A long, exposed helix is an awkward thing to grip. On the bacterial large ribosomal subunit protein bL9, this site runs along such a helix and onto a neighboring loop, with greasy side chains scattered among lysines, glutamates and an arginine. A binder has to cover the former while accommodating the latter. Every structure and binding effect described here was computed, not measured.

The target sequence: MKIILLKDIPKVGKKYDIKNVADGYALNLLIPKGLAQIATSQSEKNIELMKSKDMVERKIQVELLLKNLEVIKTLVINLKEKANEKGHLFAGITKERLVEEIIKTARLNLDPESIILEKPIKEIGEYKVAVEVLGKRAEFAVVVEAK

The starting binder, a two-helix miniprotein of 88 residues: MEEERELEQARRAYRNTQKAANISREEMEEFLEREKRQNGNPEILEFIEEYAEQVEEQADATLEDARRELRRAERALRRARRRRRHHQ

The predicted pose of the binder on its target:
Amino acid sequence: MKIILLKDIPKVGKKYDIKNVADGYALNLLIPKGLAQIATSQSEKNIELMKSKDMVERKIQVELLLKNLEVIKTLVINLKEKANEKGHLFAGITKERLVEEIIKTARLNLDPESIILEKPIKEIGEYKVAVEVLGKRAEFAVVVEAK
Amino acid sequence: MEEERELEQARRAYRNTQKAANISREEMEEFLEREKRQNGNPEILEFIEEYAEQVEEQADATLEDARRELRRAERALRRARRRRRHHQ
């Protein structure tokens, strides 16, 4: 059966490749899971359009994040954490935790790797933490207090 | 007072969500205009319009959730203030 891949599939091919595979593999696995579609003369002609839509979607996602760095500049993340008498946290605050808090307080979704944090925050205090996307940078405030 | 801090956090979250929604709407409009000026393919322009509708729907849902949390925080503060008056 001739199919068009809709995702990169290891050892089978890349997104938008045209492949011949066993009918059962296509009909019972790839197509039902949205990993491929049946190749027709029309769909083969439309491959370049499909690639263009994917590229445009990626451009949109990057531009939306860049524009929303303005919101990040105004964020204040308030955390109450267990700390010892010296103000040292029992558990460090990670990039992933900060992403969760940003979603919670501003409903912004971003990749943890966009946050510039070399080591988890391990003490109470006030911090400025940076987000960087395509060379543009914004900082948000993190206020850590004892529970 | 904990209820006052929770209300301030909910207000900030609502404002930030509202700002993010407005920024995203504006960017989608500007992105569409740029594509039109670049002699854009009608099928690509339609795709961008559909994407913009999804962004708007996501933003509306998120704003509704944030508004709900704001109302919860307001009610909690009012209840806490009533309890203090009745114990005085």
């Amino acid at each position: 059966m001739k199919i068009i891949l809709l995702k990169d599939i290891p050892k089978v091919g890349k997104k938008y490749d045209i492949k011949n595979v066993a009918d059962g593999y296509a009909l019972n696995l790839l197509i039902p899971k949205g990993l491929a579609q049946i190749a027709t003369s029309q769909s083969e002609k439309n491959i370049e359009l499909m690639k263009s839509k994917d590229m445009v979607e990626r451009k949109i996602q990057v531009e939306l994040l860049l524009k929303n760095l303005e919101v990040i500049k105004t964020l204040v993340i308030n955390l109450k954490e267990k700390a010892n008498e010296k103000g040292h946290l029992f558990a460090g605050i990670t990039k992933e935790r900060l992403v969760e808090e940003i979603i919670k307080t501003a409903r912004l979704n971003l990749d943890p790797e966009s946050i510039i944090l070399e080591k988890p925050i391990k003490e109470i205090g006030e911090y400025k933490v940076a987000v960087e996307v395509l060379g543009k940078r914004a900082e948000f405030a993190v206020v850590v207090e004892a529970k | 007072m904990e209820e006052e801090r929770e209300l301030e956090q909910a207000r900030r979250a609502y404002r930030n969500t509202q700002k993010a929604a407005n920024i995203s709407r504006e960017e989608m409009e500007e992105f569409l205009e740029r594509e039109k000026r670049q002699n854009g393919n009608p099928e690509i322009l339609e795709f961008i319009e559909e994407y913009a509708e999804q962004v708007e729907e996501q933003a509306d849902a998120t704003l509704e959730d944030a508004r709900r949390e704001l109302r919860r925080a307001e009610r909690a503060l009012r209840r806490a203030r009533r309890r203090r008056r009745h114990h005085q």

Each design applied a set of swaps to the running best, initially this starting binder, and was compared with it. Swapped residues always belong to the binder.

The first design, K19I/F47L/Y51T, was a far poorer predicted binder. On the first helix, K19 had touched the target's V71. On the second, F47 had covered target K53, V56 and E57, and Y51 had met E57 and I60. Losing two broad rings may have left too little packing surface, but the model could not place the variant reliably.

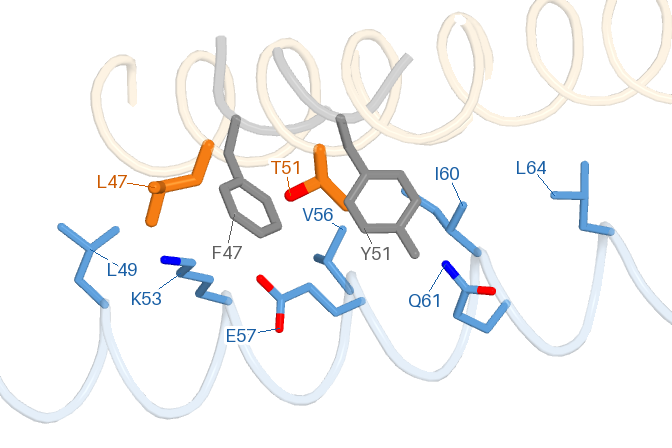
F47L and Y51T near target V56, E57 and I60, with old side chains gray, new ones orange and target residues blue. The close-ups each come from a single predicted structure, whose polar contacts are dashed; the description keeps to bonds found in a majority of the models.

With R5E/F31W/Y51E, predicted affinity was much lower, and again no dependable pose emerged. R5, early in the first helix, had formed a salt bridge with target E145, while F31 had nestled among target V56, K59, I60 and E63. Tryptophan may be too bulky there, and each new glutamate could have faced an acidic target residue.

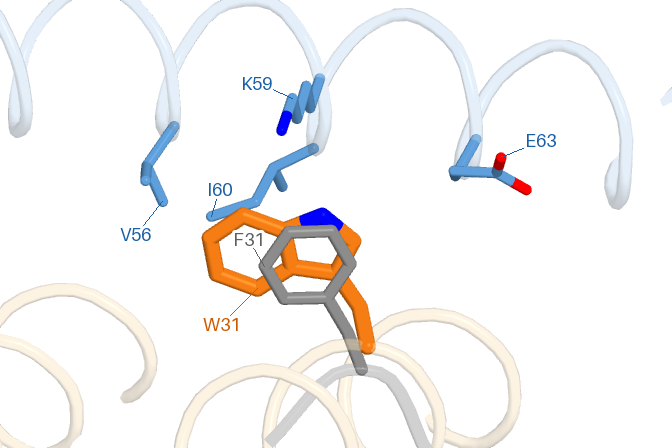
F31W laid onto the earlier pose, beside target V56, K59, I60 and E63.

E43Y/F47M/A66L, all on the second helix, was computed to be highly unfavorable. E43 had rested on target L49, and A66 had no stable partner. The flat ring of F47 was lost again, this time to a flexible chain, though the uncertain placement left the cause open.

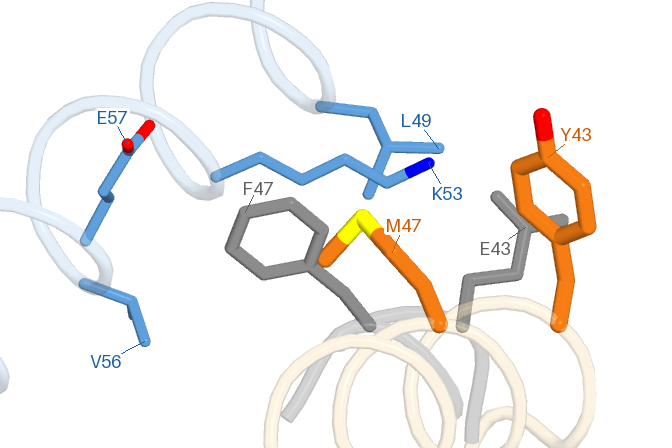
F47M and E43Y laid onto the earlier pose, near target L49, K53, V56 and E57.

E27T/T62N/E69D was a better predicted binder and became the running best. Midway along the first helix, E27 had sat close to the like-charged target E63. Threonine kept its packing against E63, L64 and K67 without the charge. On the second helix, N62 still touched R107 in the target's loop, and D69 made a new salt bridge to it. These electrostatic changes plausibly outweighed the loss of salt bridges from binder E2 and R5.

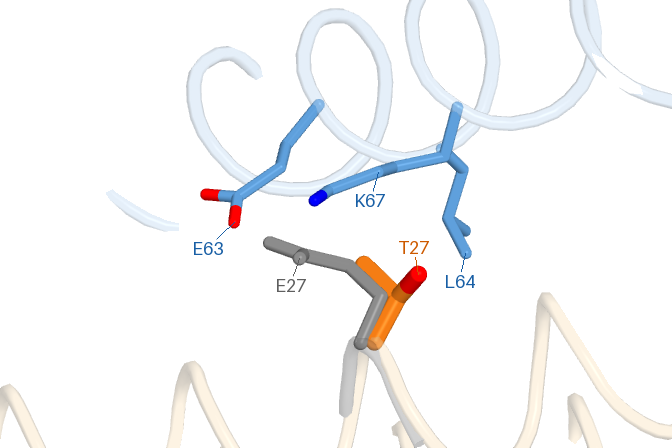
E27T beside target E63, L64 and K67.

T17E/R34N/I44A was predicted to impair binding severely. On the first helix, T17 had leaned on target R107 and R34 had paired with target E63. I44, near the start of the second, had filled space among target L49, S52 and K53. No trustworthy pose was found, but asparagine cannot form a salt bridge, and alanine offers little to bury.

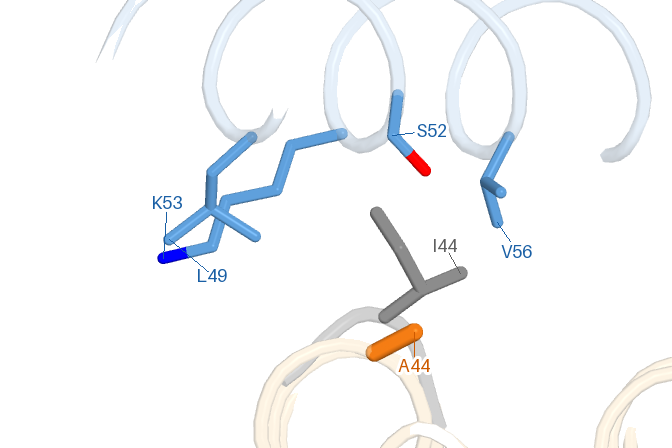
I44A near target L49, S52, K53 and V56.

Predicted binding was weaker for A20Q/S24Q/F31L, all on the first helix. Position 20 traded target L108 for V71, and Q24 settled on target L64, which serine had only grazed. L31 kept target I60 and gained E63 but lost V56 and K59. Binder N16 and T17 lost contacts too, suggesting that the longer glutamines or the smaller leucine shifted the helix.

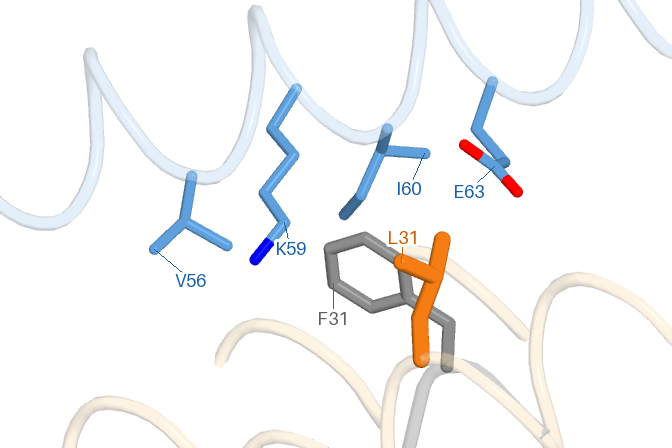
F31L among target V56, K59, I60 and E63.

R5I/Y51G/A66S left predicted affinity about the same, so the running best stood. Isoleucine removed a positive charge near target K80, and S66 only brushed target R107, as alanine had. Glycine gave up all of Y51's packing on target E57 and I60. Either that ring was dispensable, or gains such as a new salt bridge from binder D65 to R107 offset it.

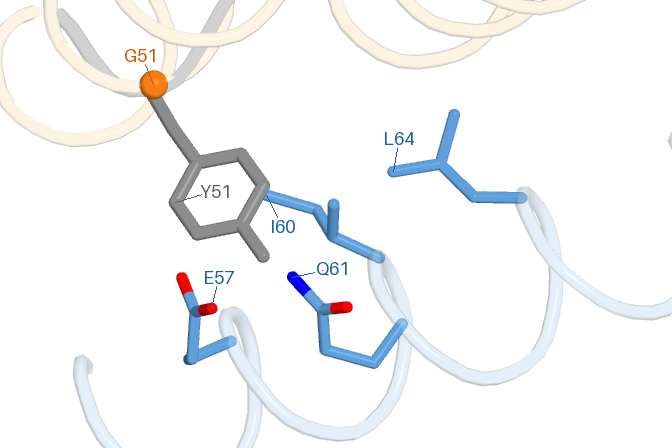
Y51G near target E57, I60, Q61 and L64.

N16R/I23V/I44L made a poorer predicted binder. On the first helix, R16 kept target L75 but exchanged A106 for T74, and V23 kept target K67 but exchanged E70 for N68. L44 moved from target L49 toward V56. Binder A13 also left target T105, so the long arginine may have loosened the fit against the loop.

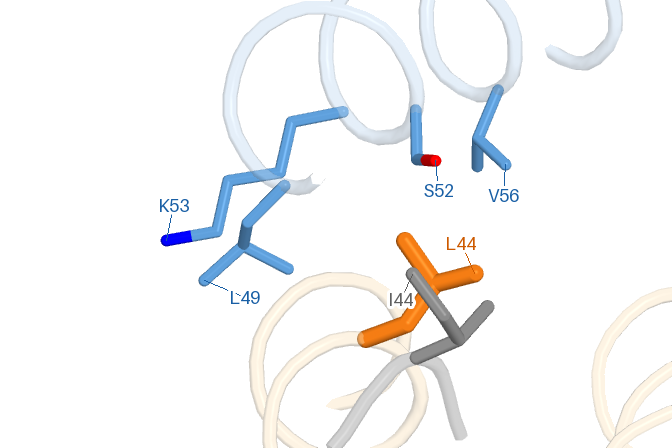
I44L among target L49, S52, K53 and V56.

T27I/E43D/Y51H was computed to be unfavorable. D43 and H51 kept their predecessors' partners, but I27 lost target K67. Nearby, binder M28 came off target L64, and F31 slid from target V56 toward E63. The larger isoleucine might have disturbed this patch, although histidine at 51 could also have contributed.

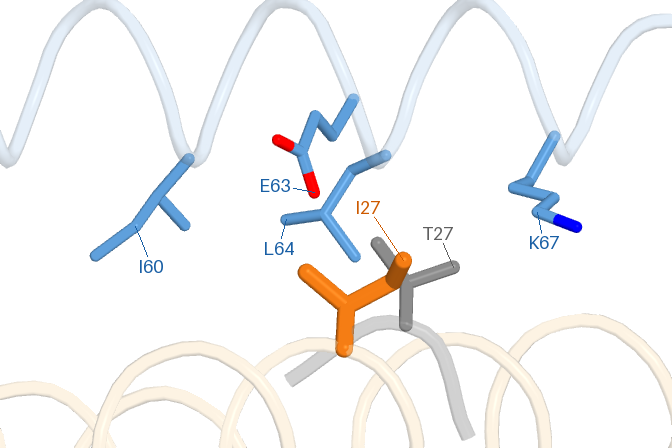
T27I beside target I60, E63, L64 and K67.

For E35D/Y51H/N62V, predicted affinity was lower. D35, late in the first helix, lost a faint contact with target K59, while H51 and V62 packed where their predecessors had. Binder D65 gained a salt bridge to target R107, but F31 again lost target V56. Such small changes did not clearly explain the outcome.

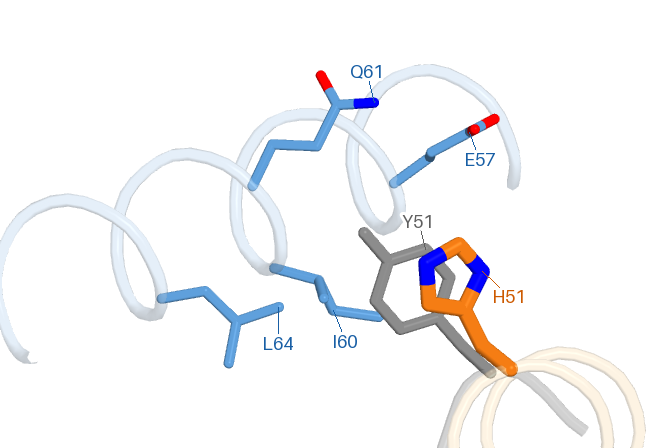
Y51H near target E57, I60, Q61 and L64.

T17E/A20W/I48M was a much poorer predicted binder. E17 formed a salt bridge with target R107, and M48, on the second helix, stayed on target V56. W20, however, met target N68 in place of L108, while binder A13, N16 and M28 each lost a contact. A large ring where a methyl group had fitted probably pushed the surfaces apart.

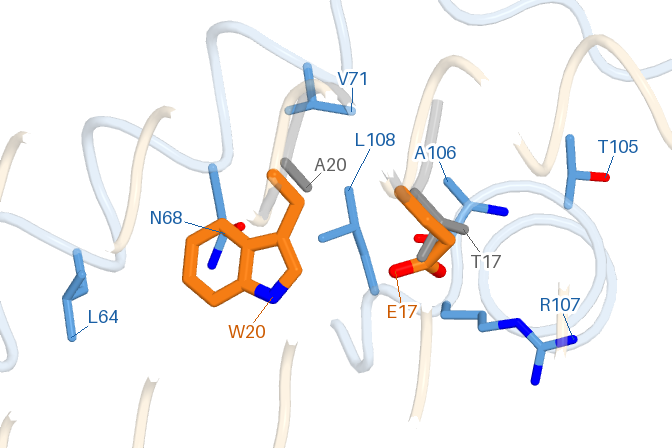
A20W and T17E near target N68, V71, R107 and L108.

R34N/N62F/A66P was predicted to impair binding. N34 gave up the salt bridge to target E63, and its neighbors T27, M28 and F31 each lost a target partner. F62 and P66 both lay against target R107, but proline lacks the backbone hydrogen-bond donor a helix relies on and may have strained the second helix.

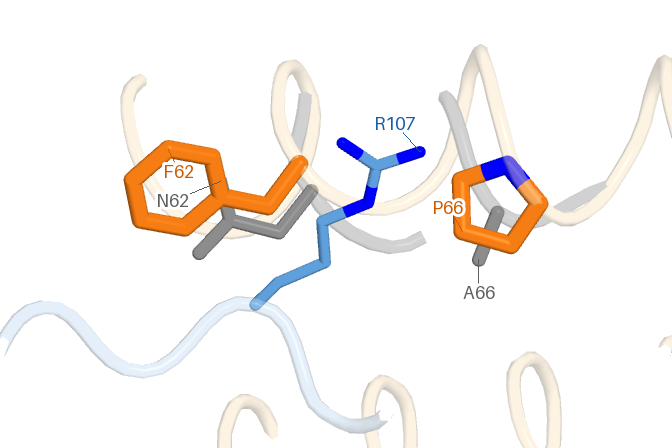
N62F and A66P beside target R107.

Predicted binding was stronger with I23V/E35V/D65S, which became the running best. V23 kept target K67 and met the nonpolar V71 instead of E70, while V35 had no lasting partner. On the second helix, D65 had only skimmed target R107, whereas S65 made hydrogen bonds to it, one involving backbone. Binder N16 also gained hydrogen bonding to target T105, and A20 reached V71. A closer fit at the loop is a likely explanation, but valine at 23 had also appeared in a poorer design, and no single swap can take the credit.

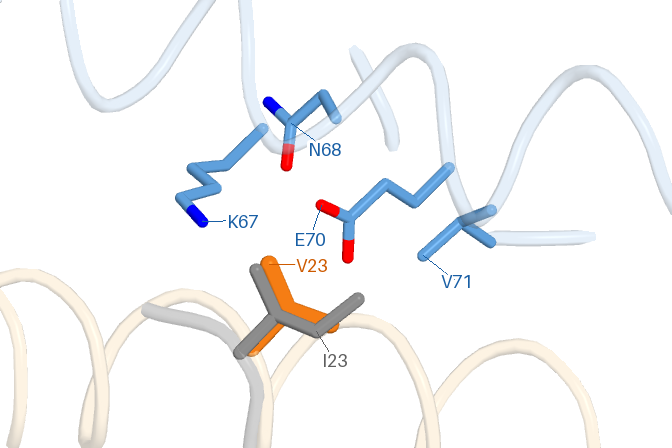
I23V among target K67, N68, E70 and V71.

Q9N/N16T/H87N had lower predicted affinity. Position 9, on the first helix, barely reached target N78 in either form, and position 87, in the binder's tail, stayed clear. N16 had packed against target L75 and A106 and made hydrogen bonds to T105, including its backbone. Threonine kept only A106, making the lost amide the likeliest cause.

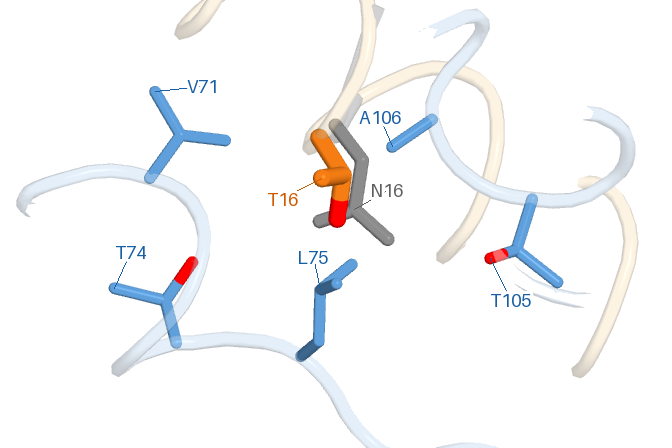
N16T near target L75, T105 and A106.

A13N/K19I/E30I, all on the first helix, was computed to be strongly unfavorable. N13 still touched target T105, but I19 hardly reached target V71, and I30 lost a marginal contact with target K67. The unchanged binder N16 lost its hydrogen bonds to T105, perhaps because the larger residue one turn away at 13 crowded the loop.

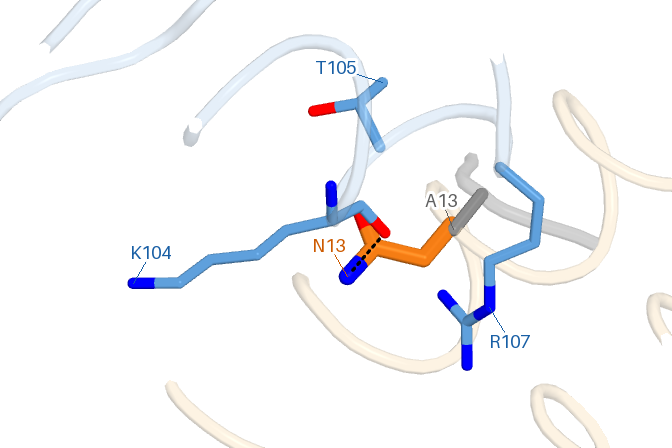
A13N beside target K104, T105 and R107.

K19T/I48V/L77A made no appreciable difference to predicted binding and was not carried forward. T19 retained only a glancing contact with target V71, V48 kept target I60 but lost V56, and position 77, late in the second helix, remained off the interface. Some trimming at 19 and 48 was apparently tolerable.

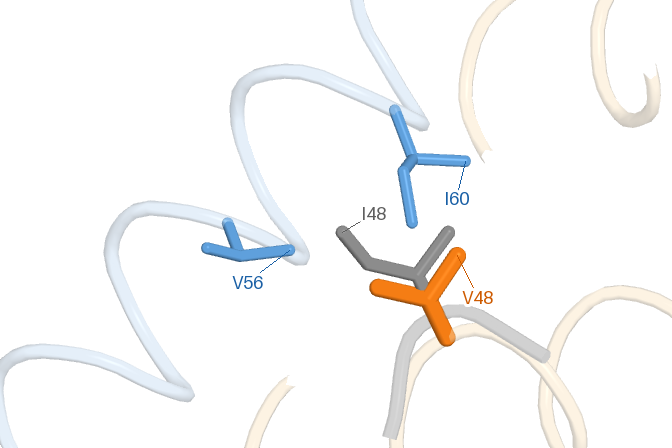
I48V beside target V56 and I60.

A20L/I44M/Y51F was a poorer predicted binder. F51 preserved tyrosine's packing, and M44 shifted from target L49 to V56, as leucine had. L20 reached target N68 and A106 but lost L108. Meanwhile, binder K19 and V23 came off target V71, and N16 lost a hydrogen bond to target T105. Extra bulk at 20 seemed to cost its neighbors their fit.

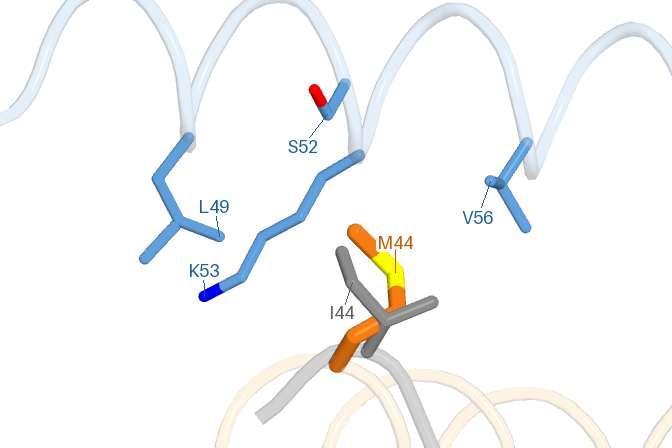
I44M among target L49, S52, K53 and V56.

With R5E/F31D/A66K, predicted binding was far weaker. The binder adopted a different pose, in which E5 no longer touched target K80 and K66 had no partner. Of the four target residues F31 had contacted, D31 kept only I60, and it sat near the like-charged E57. A carboxylate is probably a poor cover for this partly greasy patch.

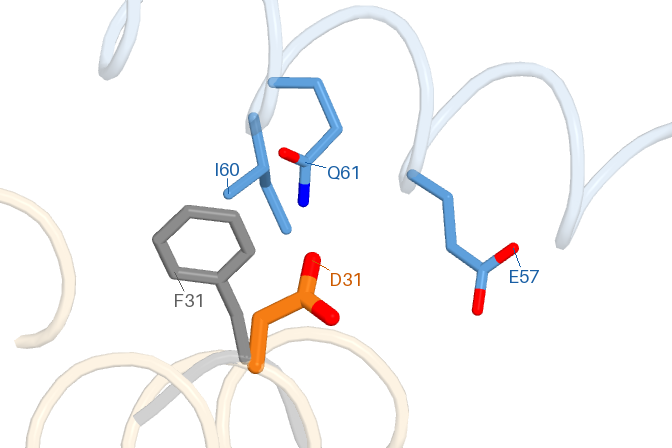
F31D near target E57, I60 and Q61, with the old binder laid onto the new pose.

A20T/E30R/D69S was predicted to impair binding greatly. T20 lost target V71 and L108, S69 lost the salt bridge to target R107, and R30 ended up near the positive target K53, far along the helix from the K67 that glutamate had grazed. Binder N16, V23 and T27 also lost contacts, suggesting a broad displacement that any of the swaps could have started.

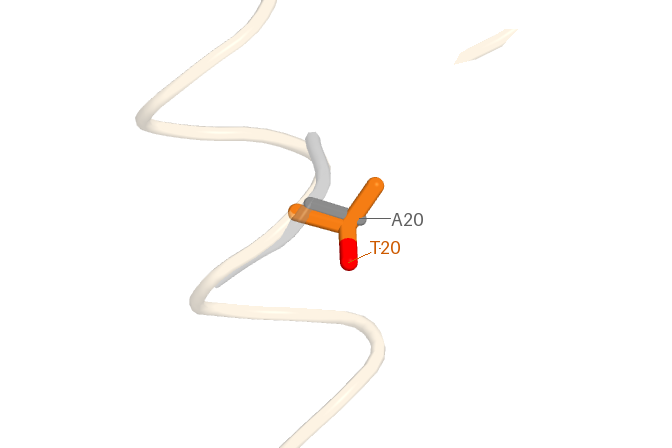
A20T with the old binder laid onto the new pose, where no target residue is close enough to be drawn.

The best design overall combined E27T/T62N/E69D with I23V/E35V/D65S. It was a better predicted binder than the start, with a confidently modelled interface.

Its sequence: MEEERELEQARRAYRNTQKAANVSRETMEEFLERVKRQNGNPEILEFIEEYAEQVEEQADANLESARRDLRRAERALRRARRRRRHHQ

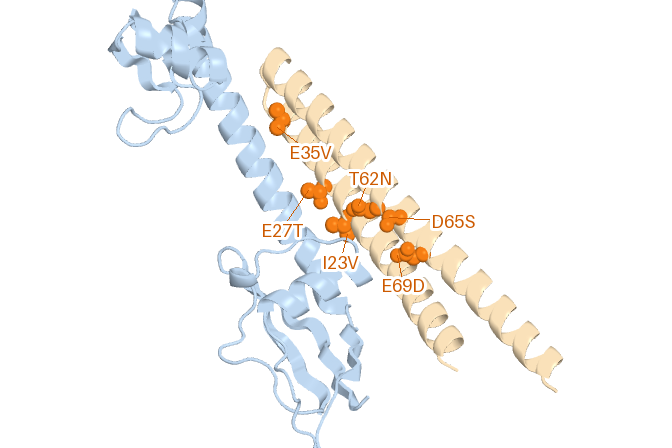
The final complex, with the target pale blue, the binder pale orange and side chains that differ from the start as orange spheres.

Because swaps came in groups, the lessons are inferences. Along the target's helix, the predictions favor nonpolar cover from L49 to L64, supplied by binder F31, I44 and F47 with support from M28. They favor a small, neutral threonine at binder 27 and an arginine at 34 to answer target E63. Binder positions 48 and 51 appear more forgiving.

Toward the target's V71 and its loop, the predictions favor a close approach: alanines at binder 13 and 20, valine at 23, and asparagine at 16 to hydrogen-bond with target T105. Target R107 is best met by short polar and acidic side chains, here binder N62, S65 and D69. The things to avoid are added bulk at 13 or 20, loss of the amide at 16, replacement of the phenylalanines at 31 and 47, like charges facing each other, and proline within the second helix.